Mutating a nanobody against a thioredoxin family protein

This site asks a binder to cover a surface where charged and nonpolar groups lie side by side. Acidic side chains and an arginine are interleaved with methionine, valine, alanine and phenylalanine, along a strand and a neighboring helix. Covering such a surface displaces water from both kinds of group, and the polar ones need new partners in return.

The target is a thioredoxin family protein, or possibly one domain of it: MNVGIVFFGASWCRPCKAAWPLTQRMAEEFGVALDYVDVEYGDNRANDVTAIPTVRAYDEHGDMVAEIRGNVSQGQLDAFFGELS

The starting binder is a nanobody of 125 residues: QVQLQESGGGLVQAGGSLRLSCAASGRTSRIRAMGWFRQAPGKEREFVATIVLASGNAYYTDSVKGRFTISRDNAKNTVYLQMNSLKPDDTAVYYCAARKFITLNPYRPSDVAYWGQGTQVTVSS

In silico complex, binder last:
């Protein structure tokens, strides 16, 4: 699956600070693009994000094809990236 | 634009087995996962099982683990729920559900893009 990854977070979000470097390592390991989106900066992709941190994969058409919502642990990242490969 | 048709419900004695089927038709190319929710009278619709269509990986609610098995036949756009060791508490309308994305949190009805009309499962003691 050819996907781009977006991490949704905020500067005040302590769980985001823990999850971001884990997500970066996984994206690097799998060779996929990764963007950070601060949910307070008005990016339209964040409009329906209901919890942070949230990690989403989007296909080349911009459709969301996978999501982790709220609890972003190493185990969840392993499963998420495993479903994308 | 996607229709889901369930079959296989019915009346069964406790300890018995049933197999539910759900066939998807229409514009199915963007369906990433399919599964089942159930609703007993007076209760909220609750997650039962889901399968990721590409990988075949399955996820279950705790109360059915070891008794229910979800499987898929991608050539037929169909998923199955094998229900063994049925209990009266399994009595519910079972709804086929399809999602356009993979999630590790499959419990929420609001993430479901398409629903079937439901099939009744009744487990007598």
């Amino acid at each position: 699956m050819n996907v781009g990854i977006v991490f949704f977070g905020a500067s005040w979000c302590r769980p985001c600070k823990a999850a971001w470097p884990l997500t970066q390592r996984m994206a690097e390991e799998f060779g996929v693009a990764l963007d950070y989106v601060d949910v307070e900066y008005g990016d339209n992709r964040a409009n329906d994000v209901t919890a942070i941190p949230t990690v989403r994969a989007y296909d080349e058409h911009g459709d969301m094809v996978a999501e982790i919502r709220g609890n972003v642990s190493q185990g969840q990242l392993d499963a998420f990236f495993g479903e994308l490969s | 634009q996607v229709q889901l048709q369930e079959s296989g419900g019915g009346l069964v004695q406790a300890g018995g087995s049933l197999r539910l089927s759900c066939a998807a038709s229409g514009r199915t190319s963007r369906i990433r996962a399919m599964g089942w929710f159930r609703q007993a009278p007076g209760k909220e619709r609750e997650f039962v099982a889901t399968i990721v269509l590409a990988s075949g990986n399955a996820y279950y609610t705790d109360s059915v683990k070891g008794r229910f098995t979800i499987s898929r036949d991608n050539a037929k756009n169909t998923v199955y729920l094998q229900m063994n060791s049925l209990k009266p508490d399994d009595t519910a309308v079972y709804y086929c559900a399809a999602r356009k994305f993979i999630t590790l949190n499959p419990y929420r009805p609001s993430d479901v893009a398409y629903w079937g009309q439901g099939t009744q499962v009744t487990v007598s003691s």

Residues are numbered sequentially along each chain, without an antibody numbering scheme. All structures and outcomes here are computed expectations, not measurements, and real binding may differ.

At the start, the binder's CDR3 loop lies along the target strand, with binder Ile102 making backbone hydrogen bonds to target Val65 and Glu67. CDR2 gathers around Glu83 on the target helix, and CDR1 arginines pair with target Asp59 and Asp63. Each round mutates the template, meaning the best design so far, and is judged against it.

Round 1 tests F101H, and the predicted outcome is a greatly destabilized complex. Binder Phe101, in CDR3, rests against target Met64, Val65 and Glu67. Histidine keeps Met64 and Val65 but loses Glu67. Nearby, binder Leu104 gives up target Gln76 for Phe80 and gains a backbone hydrogen bond to Glu67, without rescuing the design. A smaller, more polar ring is probably a poorer cover for this largely nonpolar patch.

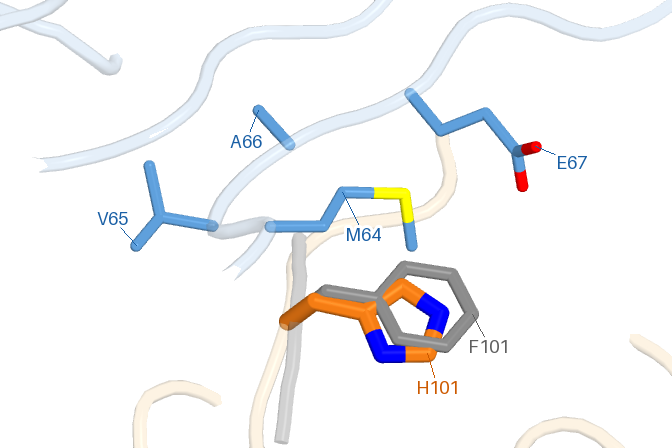
F101H beside target Met64, Val65, Ala66 and Glu67, with the old side chain gray, the new one orange and the target's residues blue. Dashes in these pictures mark polar contacts in a single prediction; some don't hold up in repeat predictions, and the text doesn't count them.

Round 2 brings F101M, with which the complex is expected to be far less stable. The variant cannot be placed reliably on the target, so its contacts are unknown. Methionine is nonpolar but flexible, which suggests that the patch needs the broad, rigid face of a ring as well as hydrophobicity.

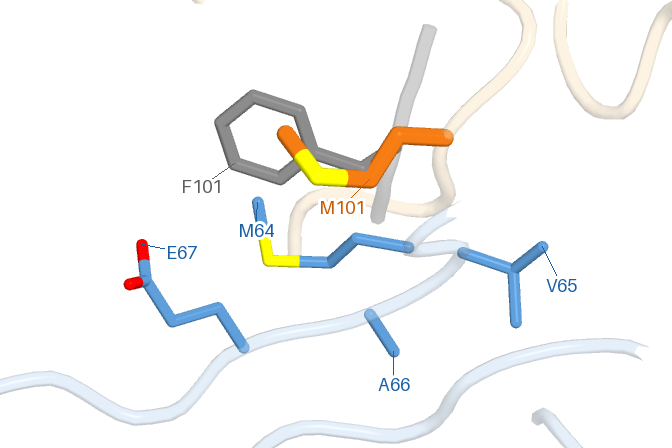
F101M with target Met64, Val65, Ala66 and Glu67.

Round 3 compares I102D with the template, and the computed result is strongly negative for binding. Besides pairing its backbone with the strand, binder Ile102 sets its side chain against target Ala66 and Glu83. No dependable binding mode emerges for the aspartate. A plausible cause is the cost of partly burying a negative charge next to the acidic Glu83.

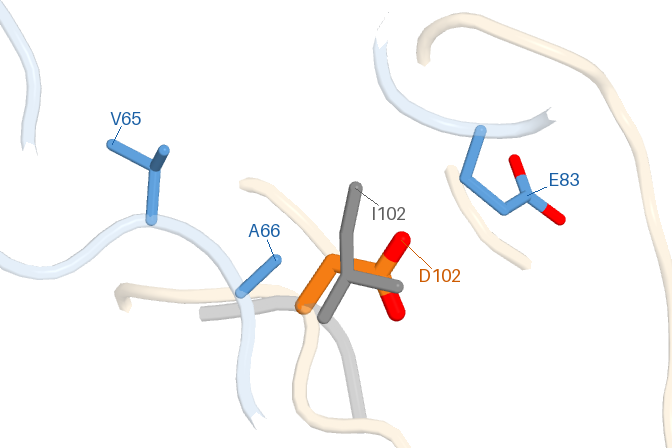
I102D laid onto the earlier design's pose, with target Val65, Ala66 and Glu83.

If R32H were made, as in round 4, binding would be predicted to suffer severely. Binder Arg32, in CDR1, forms a salt bridge with target Asp59, while the variant's placement is too uncertain to read. Histidine is shorter and mostly uncharged at neutral pH, so it probably cannot replace the long cationic side chain.

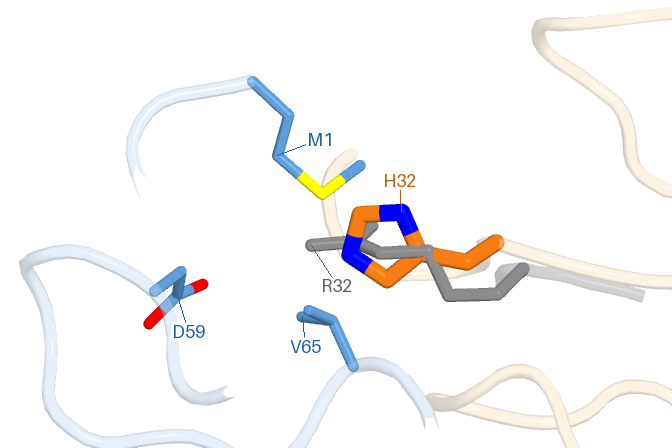
R32H with target Met1, Asp59 and Val65.

Round 5 tests Y59D+I102P, and the modelled outcome is a large loss of stability. In the template, binder Tyr59 of CDR2 hydrogen bonds to target Glu83, and binder Ile102 pairs with the strand. The variant has no trustworthy docked position. Aspartate would bring like charge toward Glu83, and proline lacks the backbone NH used in strand pairing. Either could be responsible.

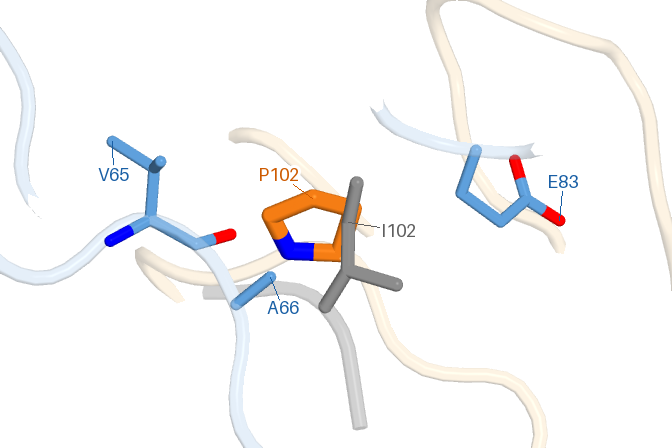
I102P laid onto the earlier design's pose, with target Val65, Ala66 and Glu83.

Assuming the binder acquires F101L+D111Q in round 6, the predicted complex is much less stable. Binder Asp111, in CDR3, sits near the like charge of target Glu67 but forms a salt bridge with target Arg69. Glutamine would remove both repulsion and attraction, while leucine removes the ring at binder position 101. The arrangement of the two chains is again unresolved, and this round cannot apportion the blame.

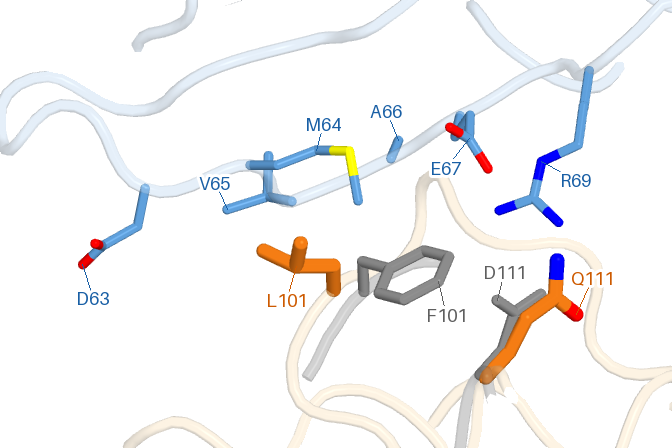
F101L+D111Q laid onto the earlier design's pose, with target Asp63, Met64, Val65, Ala66, Glu67 and Arg69.

Round 7 sets R108E against the template, and the computed result is positive for binding. Binder Arg108, in CDR3, presses against target Arg69, putting positive charges together. The glutamate makes no lasting contact with the target here, so the gain probably comes from relieving that repulsion, perhaps with some attraction at a distance. R108E enters the template.

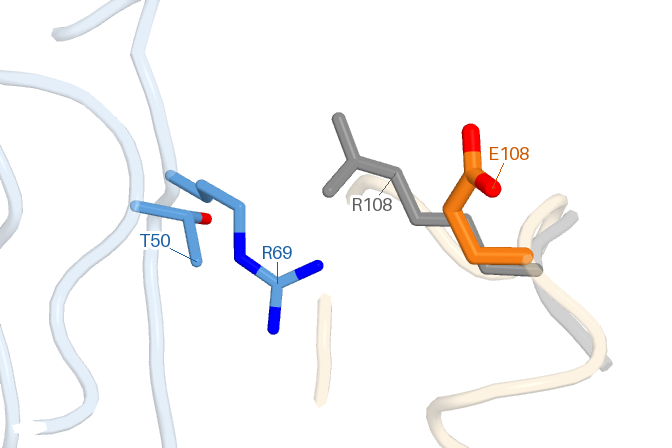
R108E with target Thr50 and Arg69.

If the template took on I102W+N105S in round 8, its predicted binding would be badly compromised. Binder Trp102 keeps the backbone bonds and side-chain contacts of isoleucine and also reaches target Phe80. Binder Asn105 only grazes target Arg69 and Gln76 in this template, whereas serine lies against Arg69 and hydrogen bonds to its backbone. Elsewhere, binder Arg32 loses touch with target Val65. The added contacts do not explain the decline. Tryptophan may be too bulky between strand and helix, but its effect is not isolated.

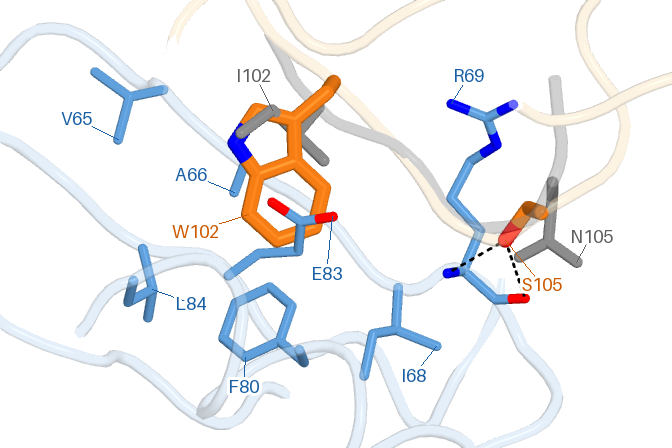
I102W+N105S with target Val65, Ala66, Ile68, Arg69, Phe80, Glu83 and Leu84.

Round 9 tests R99M+Y107P, and the predicted outcome is a stabilized complex. Neither CDR3 position touches the target consistently, before or after. The difference appears at binder Leu104, which leaves target Gln76, settles against Ile68 and Phe80, and gains a backbone hydrogen bond to Glu67. The mutations may reshape or stiffen the loop, seating the leucine among nonpolar neighbors. A similar shift accompanied F101H, however, so it does not guarantee a gain. Neither mutation can be credited alone, and both join R108E in the template.

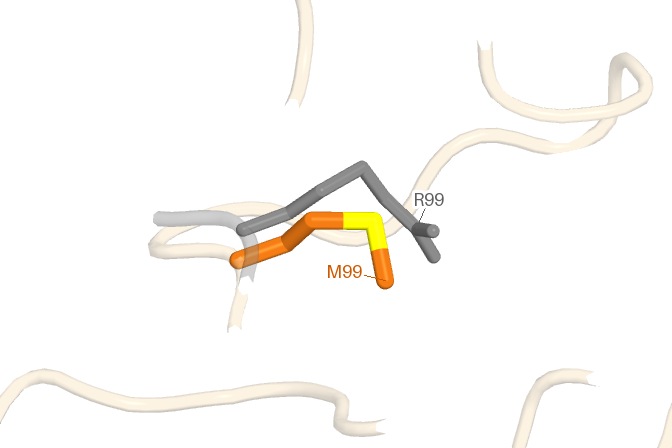
R99M, with no target residue close enough to be drawn.

With S29D in round 10, the complex is expected to be about as stable as before. Binder position 29, in CDR1, has no persistent target contact as serine or aspartate, so the new charge presumably stays in water. The template is unchanged.

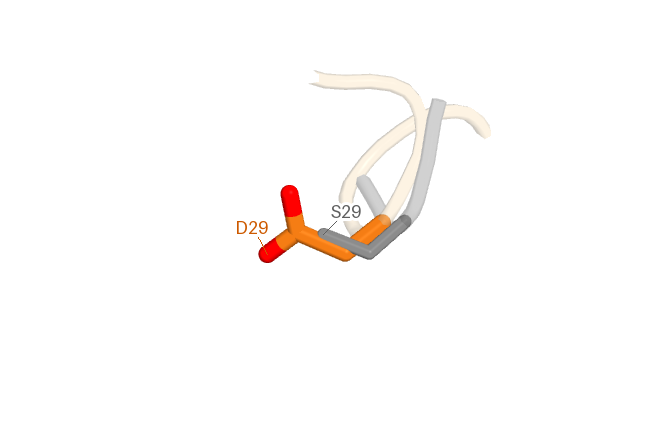
S29D, with no target residue near enough to show.

Round 11 compares N57M with the template, and the computed result is negative for binding. Binder Asn57, in CDR2, hydrogen bonds to target Glu83, which methionine only brushes. An amide can donate a hydrogen bond to a carboxylate and a thioether cannot, so the loss of that polar partner is the likely cause.

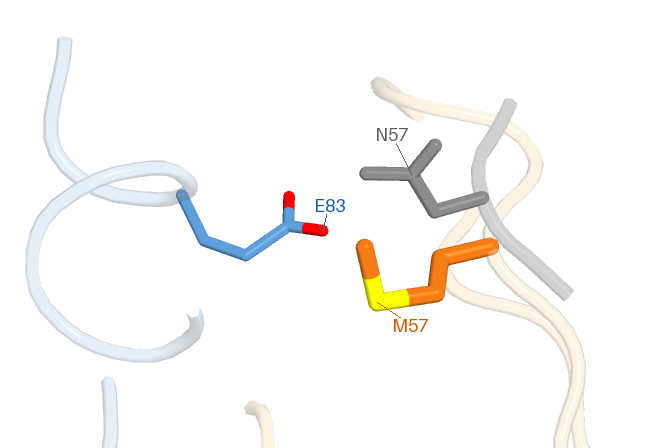
N57M with target Glu83.

If R32F+N105Y were made, as in round 12, binding would be expected to weaken sharply. Binder Phe32 keeps the arginine's contact with target Val65 and adds Met1, but loses the salt bridge to Asp59. Binder Asn105, which now lies against target Arg69 and bonds to its backbone, becomes a tyrosine that touches and hydrogen bonds to both Glu67 and Arg69. Binder Asp111 is also no longer close to target Glu67. Much of this looks favorable, which casts suspicion on the lost salt bridge, in line with R32H. A cost from the bulky tyrosine cannot be excluded.

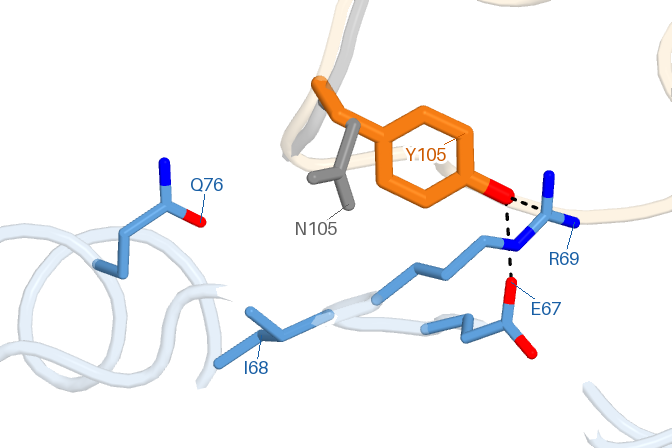
N105Y with target Glu67, Ile68, Arg69 and Gln76.

Round 13 tests R30N+F101Y, and the predicted outcome is an essentially unchanged complex. Binder Arg30, in CDR1, lies against target Asp63 and forms a salt bridge with it, and asparagine loses both interactions. Binder Tyr101 stays on target Met64 and Val65 but loses Glu67. Unless the two effects offset each other, the Asp63 bridge is dispensable and tyrosine is an adequate substitute for phenylalanine. Neither mutation is carried forward.

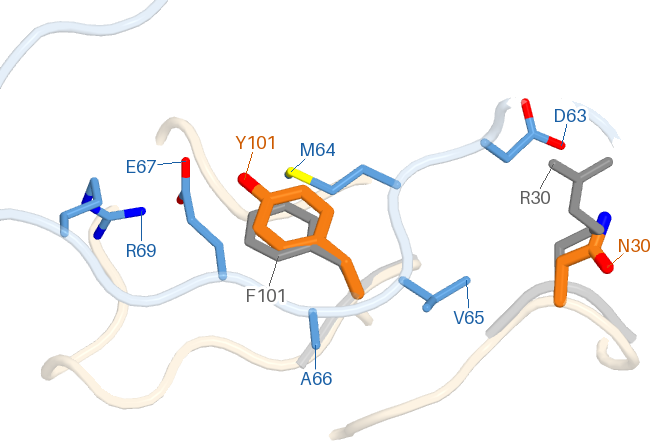
R30N+F101Y with target Asp63, Met64, Val65, Ala66, Glu67 and Arg69.

Assuming the binder acquires F101L alone in round 14, the modelled complex is far less stable. Leucine retains target Met64 and Val65 and loses Glu67, just as histidine and tyrosine do. Since the tyrosine variant holds its ground, the missing Glu67 contact cannot by itself explain the drop. The better inference from all the variants is that binder position 101 needs a broad, six-membered aromatic ring.

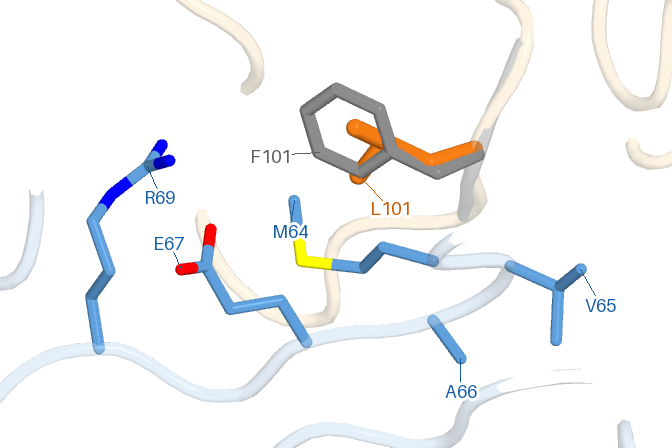
F101L with target Met64, Val65, Ala66, Glu67 and Arg69.

Round 15 sets I102N against the template, and the computed result is strongly negative for binding. Binder Asn102 preserves the backbone hydrogen bonds to target Val65 and Glu67 but no longer fits against Ala66 and Glu83. Strand pairing alone therefore seems insufficient. Taken with the aspartate, proline and tryptophan variants, this points to a need for a medium-sized nonpolar side chain with a free backbone NH.

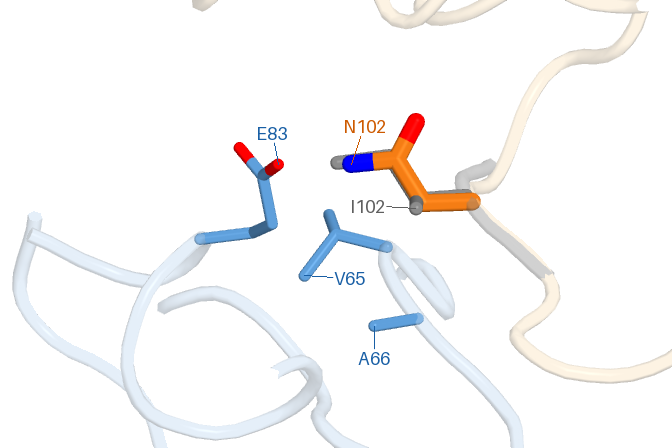
I102N with target Val65, Ala66 and Glu83.

If P106W were made, as in round 16, predicted binding would be compromised. Binder Pro106, in CDR3, has only a glancing contact with target Arg69, and tryptophan finds no stable partner. So small a change in contacts hardly explains the result. Proline may instead help hold the loop in its bound shape.

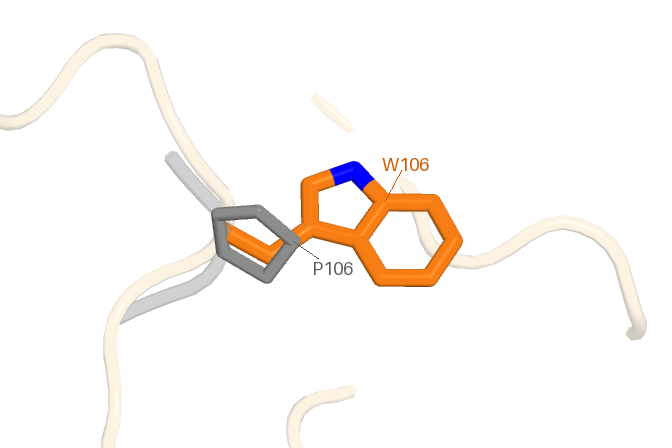
P106W, with no target residue close enough to appear.

Round 17 tests V52M+S55N, and the predicted outcome is a markedly destabilized complex. Both positions are in CDR2. Binder Val52 sits snugly against target Glu83, while methionine scarcely meets it. Binder Asn55 keeps the hydrogen bond that serine makes to Glu83. The lost packing is the visible change, but both side chains grow, and either could disturb the close fit around this glutamate.

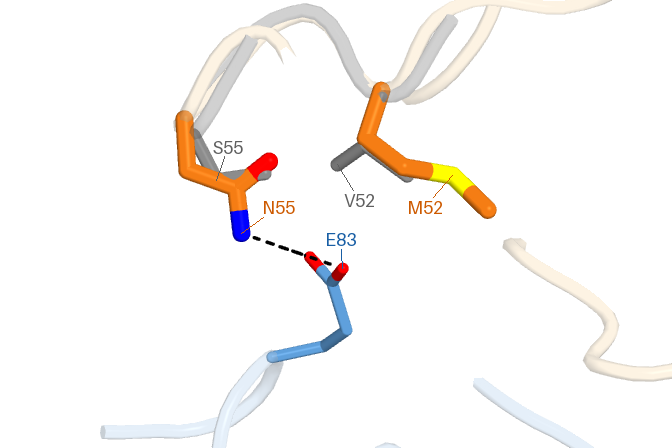
V52M+S55N with target Glu83.

Assuming the binder acquires T103Q in round 18, the complex is expected to be more stable. Binder Thr103, in CDR3, makes only marginal contact with target Glu67 and Arg69. The longer glutamine lies along Glu67, hydrogen bonds to it, and also bonds to the backbone of Arg69. Binder Asn105 gives up its packing against Arg69 but gains hydrogen bonds to target Gln76 and the backbone of Asn71, and binder Glu108 now forms a salt bridge with Arg69. An amide that can both donate and accept hydrogen bonds probably suits this polar stretch and helps organize its neighbors. T103Q enters the template.

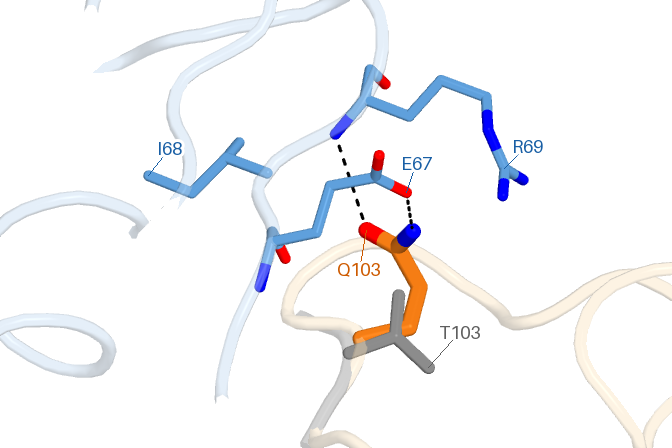
T103Q with target Glu67, Ile68 and Arg69.

The best design overall carries R99M+T103Q+Y107P+R108E. It is predicted to bind far better than the starting nanobody, and its interface is modelled with confidence.

Its sequence is: QVQLQESGGGLVQAGGSLRLSCAASGRTSRIRAMGWFRQAPGKEREFVATIVLASGNAYYTDSVKGRFTISRDNAKNTVYLQMNSLKPDDTAVYYCAAMKFIQLNPPEPSDVAYWGQGTQVTVSS

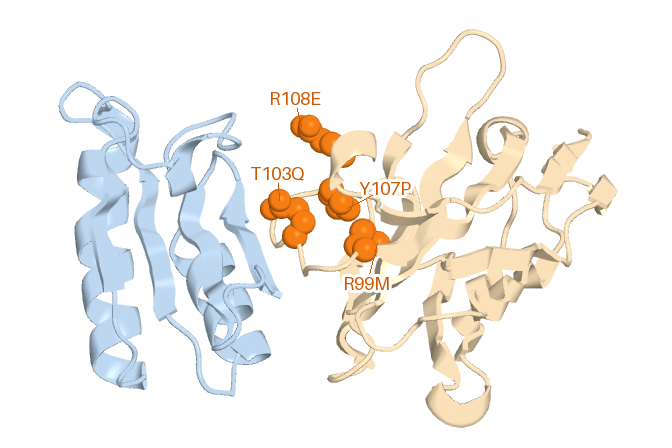
The whole final complex, with the target pale blue, the binder pale orange and the side chains that differ from the start shown as orange spheres.

For this target, the predictions favor a CDR3 that pairs its backbone with target Val65 and Glu67 and adds well-fitted side chains. Binder position 101 is best kept as phenylalanine, or possibly tyrosine, over target Met64 and Val65. Binder position 102 suits isoleucine against target Ala66 and Glu83, and binder Leu104 sits among target Ile68, Ala79 and Phe80. Toward target Glu67 and Arg69, the favored binder has amides at 103 and 105 and an acid at 108, with Asp111 also pairing with Arg69. Prolines at 106 and, together with Met99, at 107 may support the loop.

Around target Glu83, the predictions favor the binder's compact Val52 and its hydrogen bond donors Ser55, Asn57 and Tyr59. Binder Arg32 appears worth keeping, although in the final model it rests on target Val65 without its earlier salt bridge to Asp59. Binder positions 29 and 30 seem more forgiving. The predictions disfavor positive charge beside target Arg69, histidine or aliphatic side chains at binder position 101, polar side chains at 102, and the loss of a donor to Glu83. Extra bulk deserves caution even when it adds contacts.